A tryptophan is the only aromatic residue at this site on the target, a DUF86 domain-containing protein from the Terrabacteria group. The rest of the site mixes hydrophobic, polar and charged side chains across helices and loops. Every structure and binding effect described here is computed, and nothing has been measured.

The target's sequence: MRRRRYTLFLRDILEAIGRIERFVGDRDFQAFAGDELLMSAVIRQLEIIGEAAKNLPEEVKGRHSQIPWSLMARMRDRLAHGYWTVDPEILWGVIQEELPSLKPRLAEILWWEEQREGNGP

The starting design, a 90-residue minibinder: MSEKEIEAIKEAFIAEFIKSLKKAKKKDDDDSRERAKDKMIVFSTSFRFMFFIFLDEDDDDKITSEEIRKAHKRLRKKLKKYKDKFFGDR

Predicted complex (target, then binder):
């Protein structure tokens, strides 16, 4: 009797954003761009975010069309095939602007979706 | 990535947004308006995600975070202007 199957993908996204925040910490761009291990760890978390977005049911994504689900999934596809081709400036901007903008909205969506699962099959 | 590629991405967002505004105006219902507003939110907050779709593996041109930020700010201003033009005082 599993009621929370798809909400685990929402949790995965939020947890990955949190890991990126912790990995990056208070570093500036130069420290980020010069650290191959850190960049690899961040890229892995971005792939998790995109894959989780890809796995959400279309019905769920349709209820929350203010989130760029399709773009996030395409990000994962690009990263999986692009290895080291991604510009560190673009990664940095996503970390510093796009992800923080998404995080509170995703947390609210998770709360709403968990309420919906509690109401029925 | 060059300034030309950034401009192309901006124009793609604006064209898609205008398409959504025209659709919402033609249908003239609350659902169509909400979907257009959602697209504005997506395009205003997800600008850099488009770069993953259009990035070439050959990274000949360097572009700074500041140049991207300025382009994003201009995009947000244009999206708001078109939204206001289509929905006006309503």
């Amino acid at each position: 009797m599993r009621r929370r199957r798809y909400t685990l993908f929402l949790r995965d996204i939020l947890e990955a954003i949190g890991r990126i925040e912790r990995f990056v910490g208070d570093r500036d761009f130069q420290a980020f761009a010069g650290d191959e291990l850190l960049m690899s760890a961040v890229i892995r978390q971005l792939e998790i975010i995109g894959e989780a977005a890809k796995n959400l049911p279309e019905e769920v994504k349709g209820r929350h069309s203010q989130i760029p689900w399709s773009l996030m999934a395409r990000m994962r596809d690009r990263l999986a095939h692009g290895y080291w081709t991604v510009d560190p400036e673009i990664l940095w901007g996503v970390i510093q602007e796009e992800l923080p903008s998404l995080k509170p909205r995703l947390a609210e969506i998770l709360w709403w979706e968990e309420q919906r699962e509690g109401n029925g099959p | 990535m060059s300034e030309k590629e950034i401009e192309a991405i901006k124009e793609a967002f604006i064209a898609e947004f205008i398409k959504s505004l025209k659709k919402a105006k033609k249908k003239d219902d609350d659902d169509s308006r909400e979907r257009a507003k959602d697209k504005m939110i997506v395009f205003s907050t997800s600008f850099r995600f488009m770069f993953f779709i259009f990035l070439d593996e050959d990274d000949d041109d360097k572009i700074t975070s500041e140049e991207i930020r300025k382009a994003h700010k201009r995009l947000r201003k244009k999206l708001k202007k078109y939204k206001d033009k289509f929905f006006g005082d309503r």

Each trial edits one binder residue and is compared with the working design, the best so far.

What does isoleucine in place of Asp56 do? This loop aspartate only grazes the target's Arg78. The variant ranks lower, and its position on the target is uncertain. Losing a negative charge near that arginine may be the cost.

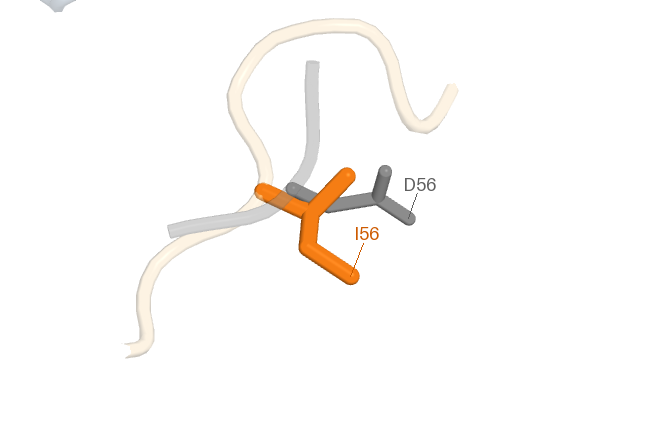
Isoleucine in place of Asp56, old side chain gray and new orange, with no target residue near enough to appear in blue. These views use one predicted model apiece and draw its polar contacts as dashes; the text goes by what most predictions agree on, which may be fewer bonds.

How about glutamate in place of Asp38, on helix 2? The aspartate hydrogen-bonds to the target's Ser65 and lies against its Gln66. Predicted affinity is far lower, with no reliable pose. The charge is unchanged, so the extra length probably misplaces the carboxylate.

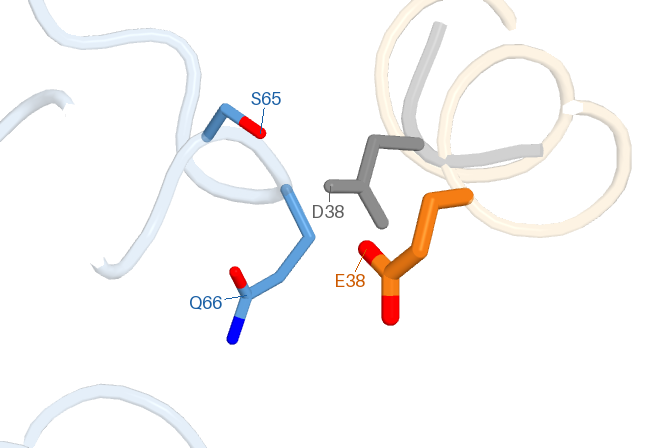
Glutamate in place of Asp38, overlaid on the earlier pose beside the target's Ser65 and Gln66.

What follows from glutamate in place of Leu55, a loop residue resting on the target's Ile90? This design is predicted to bind worse and cannot be placed with confidence. A carboxylate is likely a poor partner for that hydrocarbon side chain.

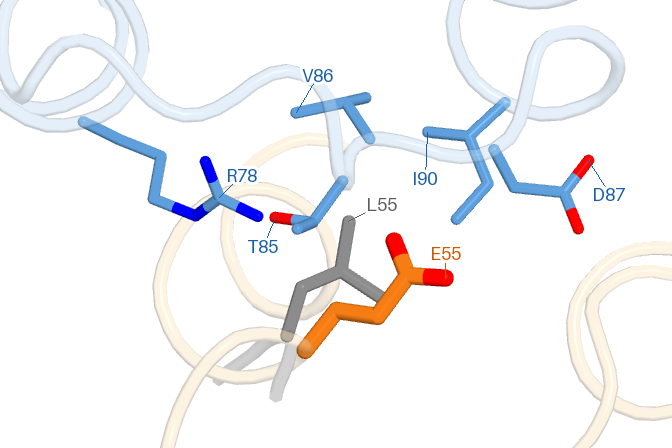
Glutamate in place of Leu55, with the target's Arg78, Asp87 and Ile90.

Does tyrosine in place of Phe51 matter? This helix 2 ring also leans on the target's Ile90. The variant scores below the working design, its pose unresolved. The added hydroxyl may lack room or a hydrogen-bond partner.

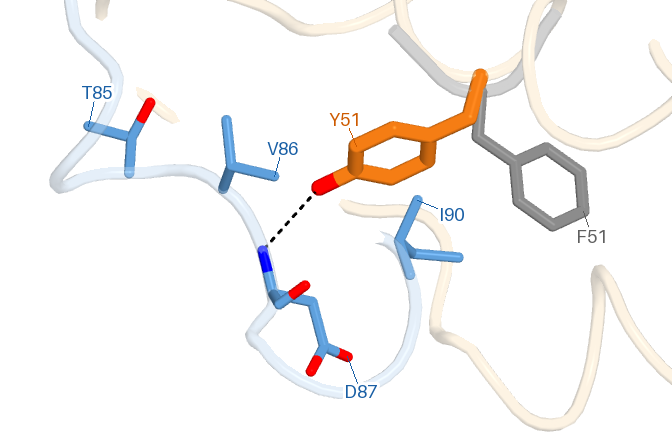
Tyrosine in place of Phe51, near the target's Asp87 and Ile90.

What comes of asparagine in place of Ser46, which sits on helix 2 against the target's Pro68? It ranks far lower, and no dependable complex emerges. The space beside the proline may be too tight for an amide.

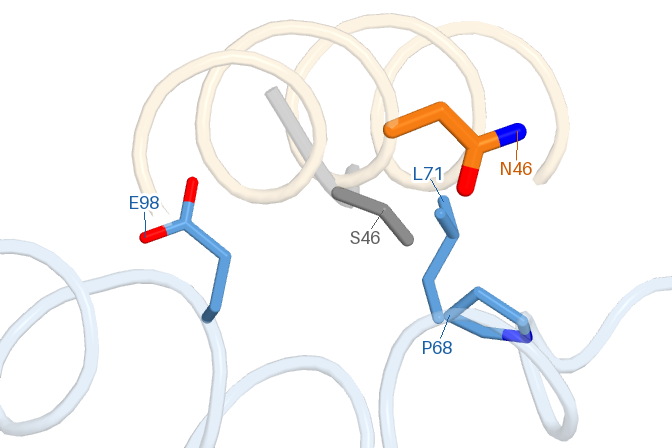
Asparagine in place of Ser46, with the target's Pro68, Leu71 and Glu98.

On helix 3, how does isoleucine in place of the binder's Ser65 fare? The serine hydrogen-bonds to the target's Glu89 through both side chain and backbone. The design is predicted to bind much more weakly, without a trustworthy pose. Losing the hydroxyl and adding bulk could both contribute.

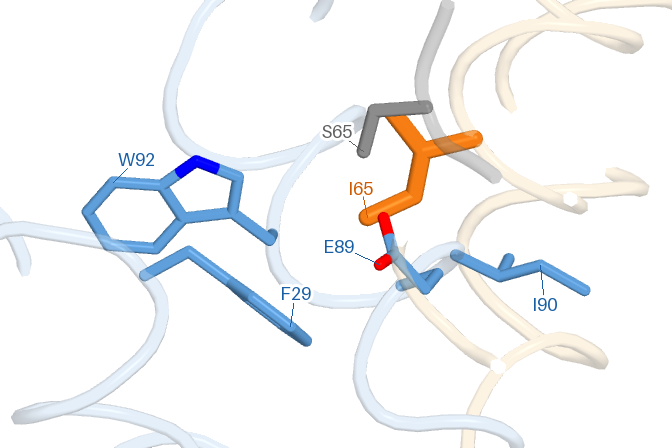
Isoleucine in place of the binder's Ser65, overlaid on the earlier pose near the target's Glu89, Ile90 and Trp92.

And arginine in place of the binder's Ser65, facing that same glutamate? It scores far below the working design, and its placement is doubtful. Opposite charges can attract, but both replacements are larger than serine, which suggests that this position needs something small.

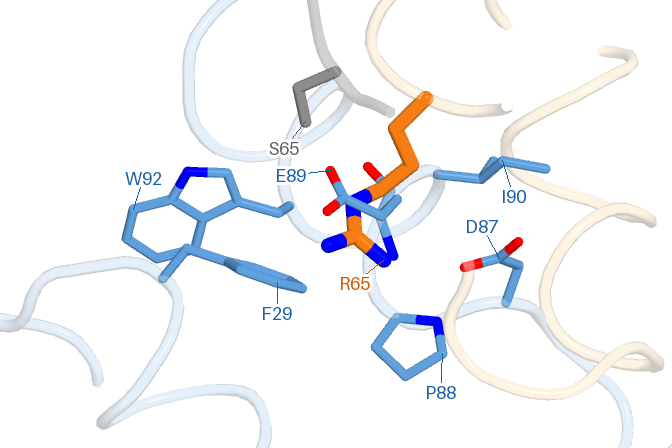
Arginine in place of the binder's Ser65, overlaid on the earlier pose near the target's Asp87, Glu89 and Trp92.

What about serine in place of Ile68, a helix 3 residue that just brushes the target's Ile90? Predicted affinity is much lower, and the binder finds no clear position. So faint a contact hardly explains this; perhaps the isoleucine supports the binder's own fold.

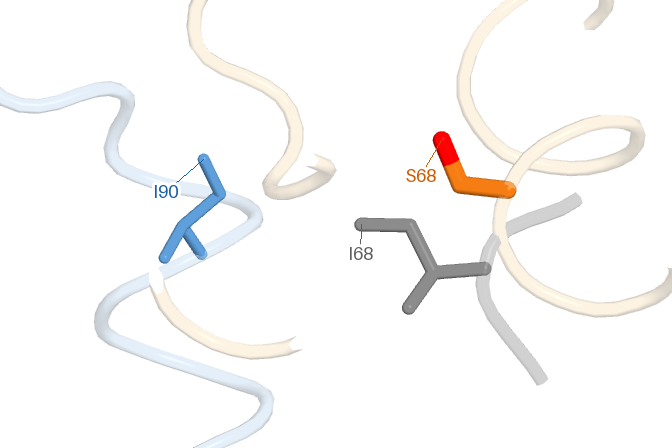
Serine in place of Ile68, overlaid on the earlier pose beside the target's Ile90.

Back on helix 2, what is the effect of arginine in place of Thr45? The threonine lightly touches the target's Glu98 and Ser101. The variant ranks far lower and yields no convincing pose. A long arginine may crowd the interface, whatever the glutamate offers it.

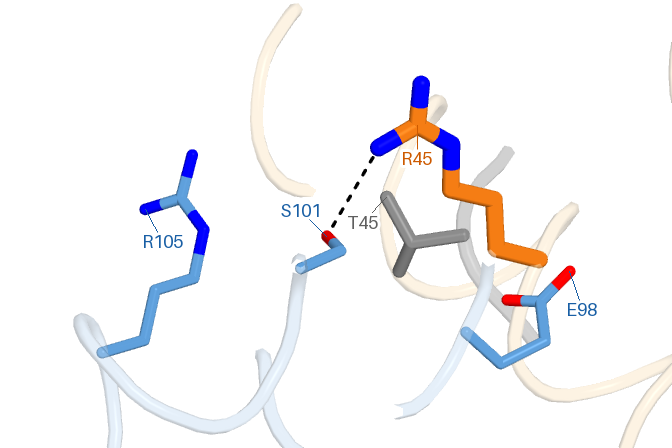
Arginine in place of Thr45, with the target's Glu98, Ser101 and Arg105.

Where does isoleucine in place of Thr64 lead? This helix 3 threonine makes only glancing contact with the target's Glu89. The design is predicted to bind far worse, and its docking is uncertain. The contacts offer little explanation, though a hydroxyl may suit these acidic surroundings better.

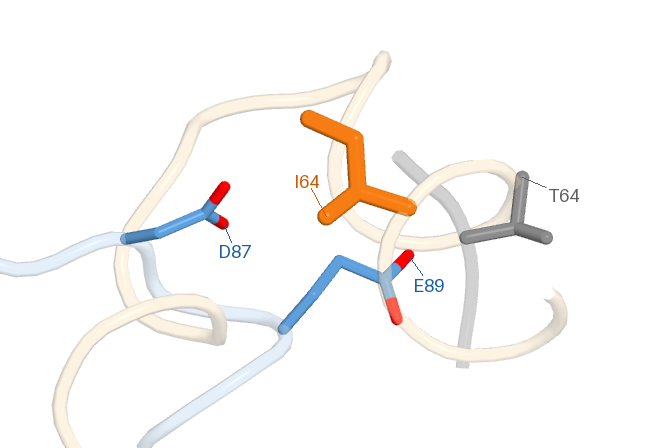
Isoleucine in place of Thr64, overlaid on the earlier pose near the target's Asp87 and Glu89.

What happens with serine in place of Ile53, which lies on helix 2 against the target's Arg74? It scores far below the working design, with no settled pose. Serine is probably too small and polar to cover the arginine's hydrocarbon stem.

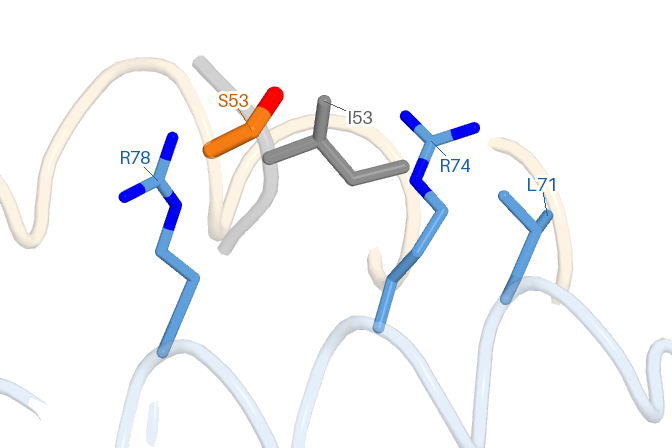
Serine in place of Ile53, with the target's Leu71, Arg74 and Arg78.

How does threonine in place of Arg48 compare? This helix 2 arginine lies across the target's Gly93 and Val94 and forms salt bridges with its Glu97 and Glu98. Predicted affinity is far lower, and the complex is poorly defined. Threonine presumably lacks the reach and charge to serve those acids.

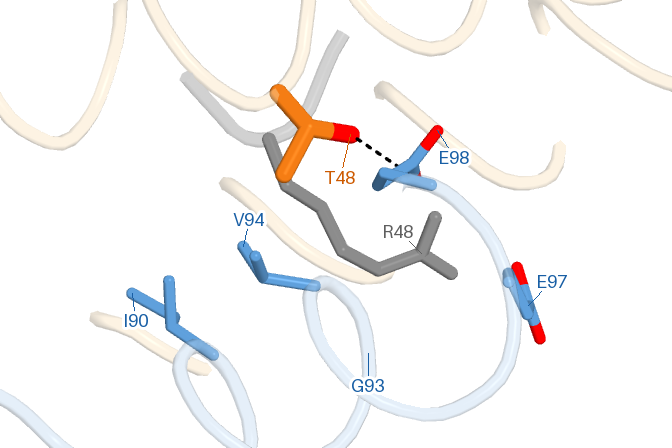
Threonine in place of Arg48, with the target's Gly93, Val94, Glu97 and Glu98.

What changes with leucine in place of Val42, which meets the target's Gln66 and Pro68 from helix 2? The variant ranks about the same and is not kept. Leucine touches the same pair. Elsewhere, the binder's Ile53 gains contacts with the target's Leu71 and Arg78, while the binder's Ser46 leaves the proline and its Arg48 loses a backbone hydrogen bond. These shifts may simply cancel.

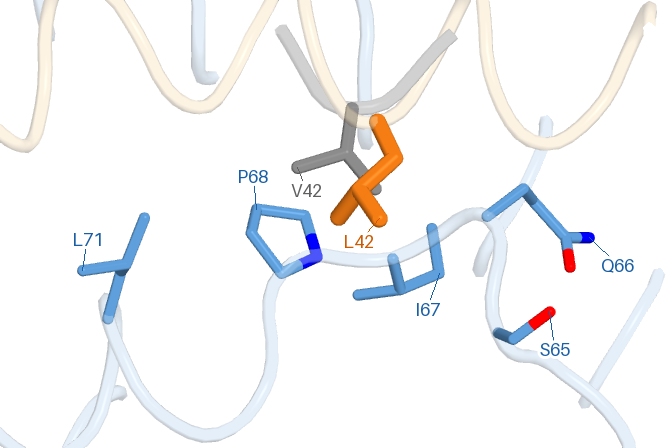
Leucine in place of Val42, beside the target's Ser65, Gln66 and Pro68.

What of aspartate in place of Phe49? From helix 2, this ring nestles among the target's Pro68, Leu71, Met72, Met75, Val94, Glu98 and Leu102. The design is predicted to bind much more weakly, with no credible pose. Aspartate would likely leave this hydrophobic pocket underfilled and bury a charge near a glutamate.

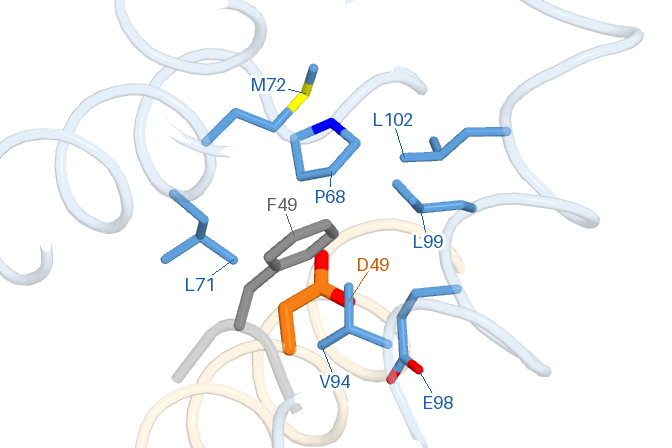
Aspartate in place of Phe49, overlaid on the earlier pose among the target's Pro68, Leu71, Met72, Val94 and Leu102.

How does histidine in place of Phe51, the ring on the target's Ile90, turn out? It ranks lower, and its binding geometry is unclear. Histidine and tyrosine both add polarity, so a purely nonpolar ring seems preferred.

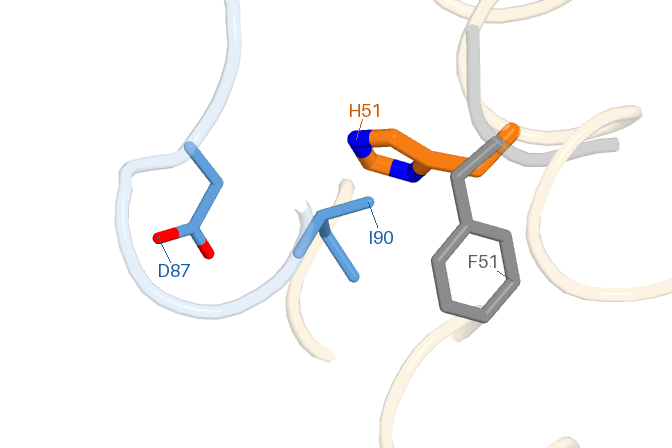
Histidine in place of Phe51, near the target's Asp87 and Ile90.

What results from leucine in place of Phe52? This helix 2 ring contacts the target's Met75, Arg78, Leu79, Val86, Ile90, Leu91 and Val94. The variant is predicted to bind more tightly and becomes the working design. Leucine keeps only Met75, Ile90 and Leu91 as partners. Meanwhile, the binder's Thr45 settles on the target's Glu98 and Leu102, and the binder's Ile53 reaches the target's Leu71, although the binder's Ser46, Arg48 and Met50 each lose a contact. A smaller hydrophobic side chain may let the whole helix seat better.

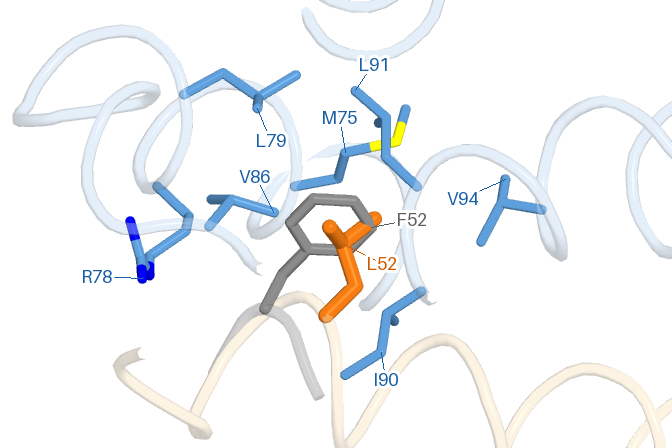
Leucine in place of Phe52, among the target's Met75, Arg78, Ile90, Leu91 and Val94.

With Leu52 carried forward, what does histidine in place of Val42 do? The valine now touches only the target's Gln66. The variant scores far above the working design and replaces it. Histidine lies against the target's Gln66 and Pro68 and hydrogen-bonds to the backbone of its Ser65. The binder's Ile41 and Met50 gain contacts, while its Arg76 loses a salt bridge to the target's Glu97. The new hydrogen bond plausibly explains the gain, since leucine could not make it, though leucine was tried before the edit at position 52.

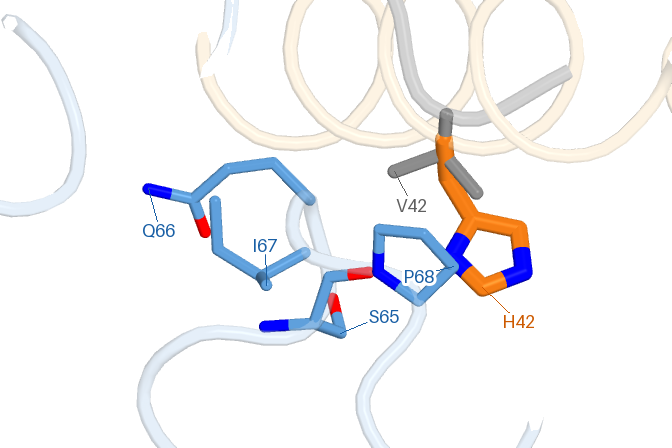
Histidine in place of Val42, beside the target's Ser65, Gln66 and Pro68.

What about methionine in place of Ile53? The isoleucine now rests on the target's Leu71 and Arg74, with a backbone hydrogen bond to its Arg78. Predicted affinity is far lower, and no firm pose appears. Since serine also fares badly here, isoleucine's compact, branched shape may matter as well as its hydrophobicity.

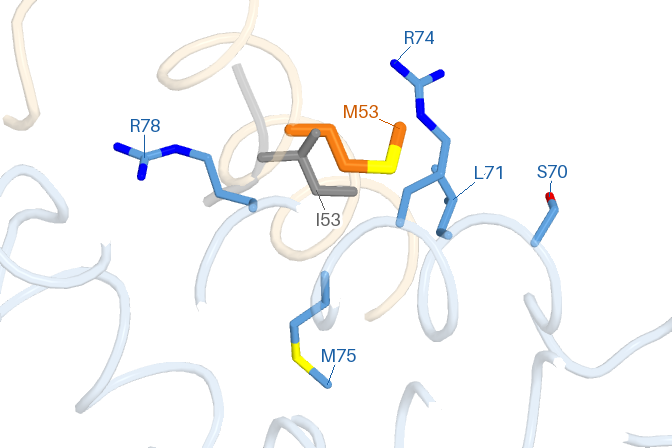
Methionine in place of Ile53, with the target's Leu71, Arg74, Met75 and Arg78.

The best design overall carries leucine in place of Phe52 and histidine in place of Val42. It ranks far higher than the start, and its interface is predicted with confidence.

Its sequence: MSEKEIEAIKEAFIAEFIKSLKKAKKKDDDDSRERAKDKMIHFSTSFRFMFLIFLDEDDDDKITSEEIRKAHKRLRKKLKKYKDKFFGDR

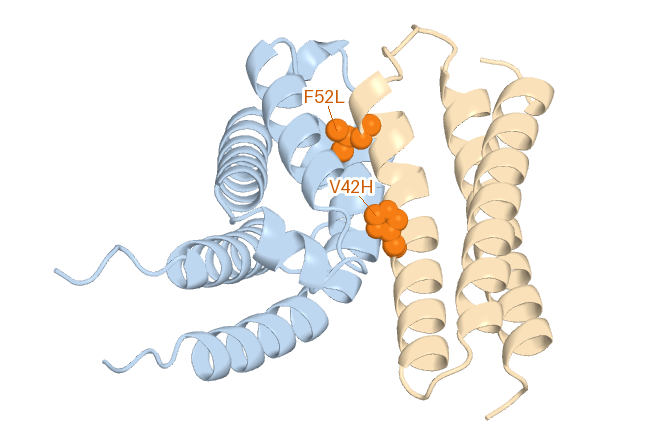
The final complex, target pale blue and binder pale orange, with the changed side chains His42 and Leu52 as orange spheres.

For this target, the predictions favor a binder helix that sets Phe49 into the hydrophobic pocket, with the smaller Leu52 against the target's Met75, Leu91 and Val94. The binder's Ile53 covers the target's Leu71 and Arg74, and its nonpolar Phe51 and Leu55 cover the target's Ile90. Around that core, the predictions favor polar groups of the right reach on the binder: His42 for the backbone of the target's Ser65, Arg48 for the target's Glu98, and Asp56 for the target's Arg78. They argue against charge in the pocket, against polar replacements at binder positions 51, 53, 55 and 68, and against larger side chains at binder positions 38, 45, 46, 64 and 65.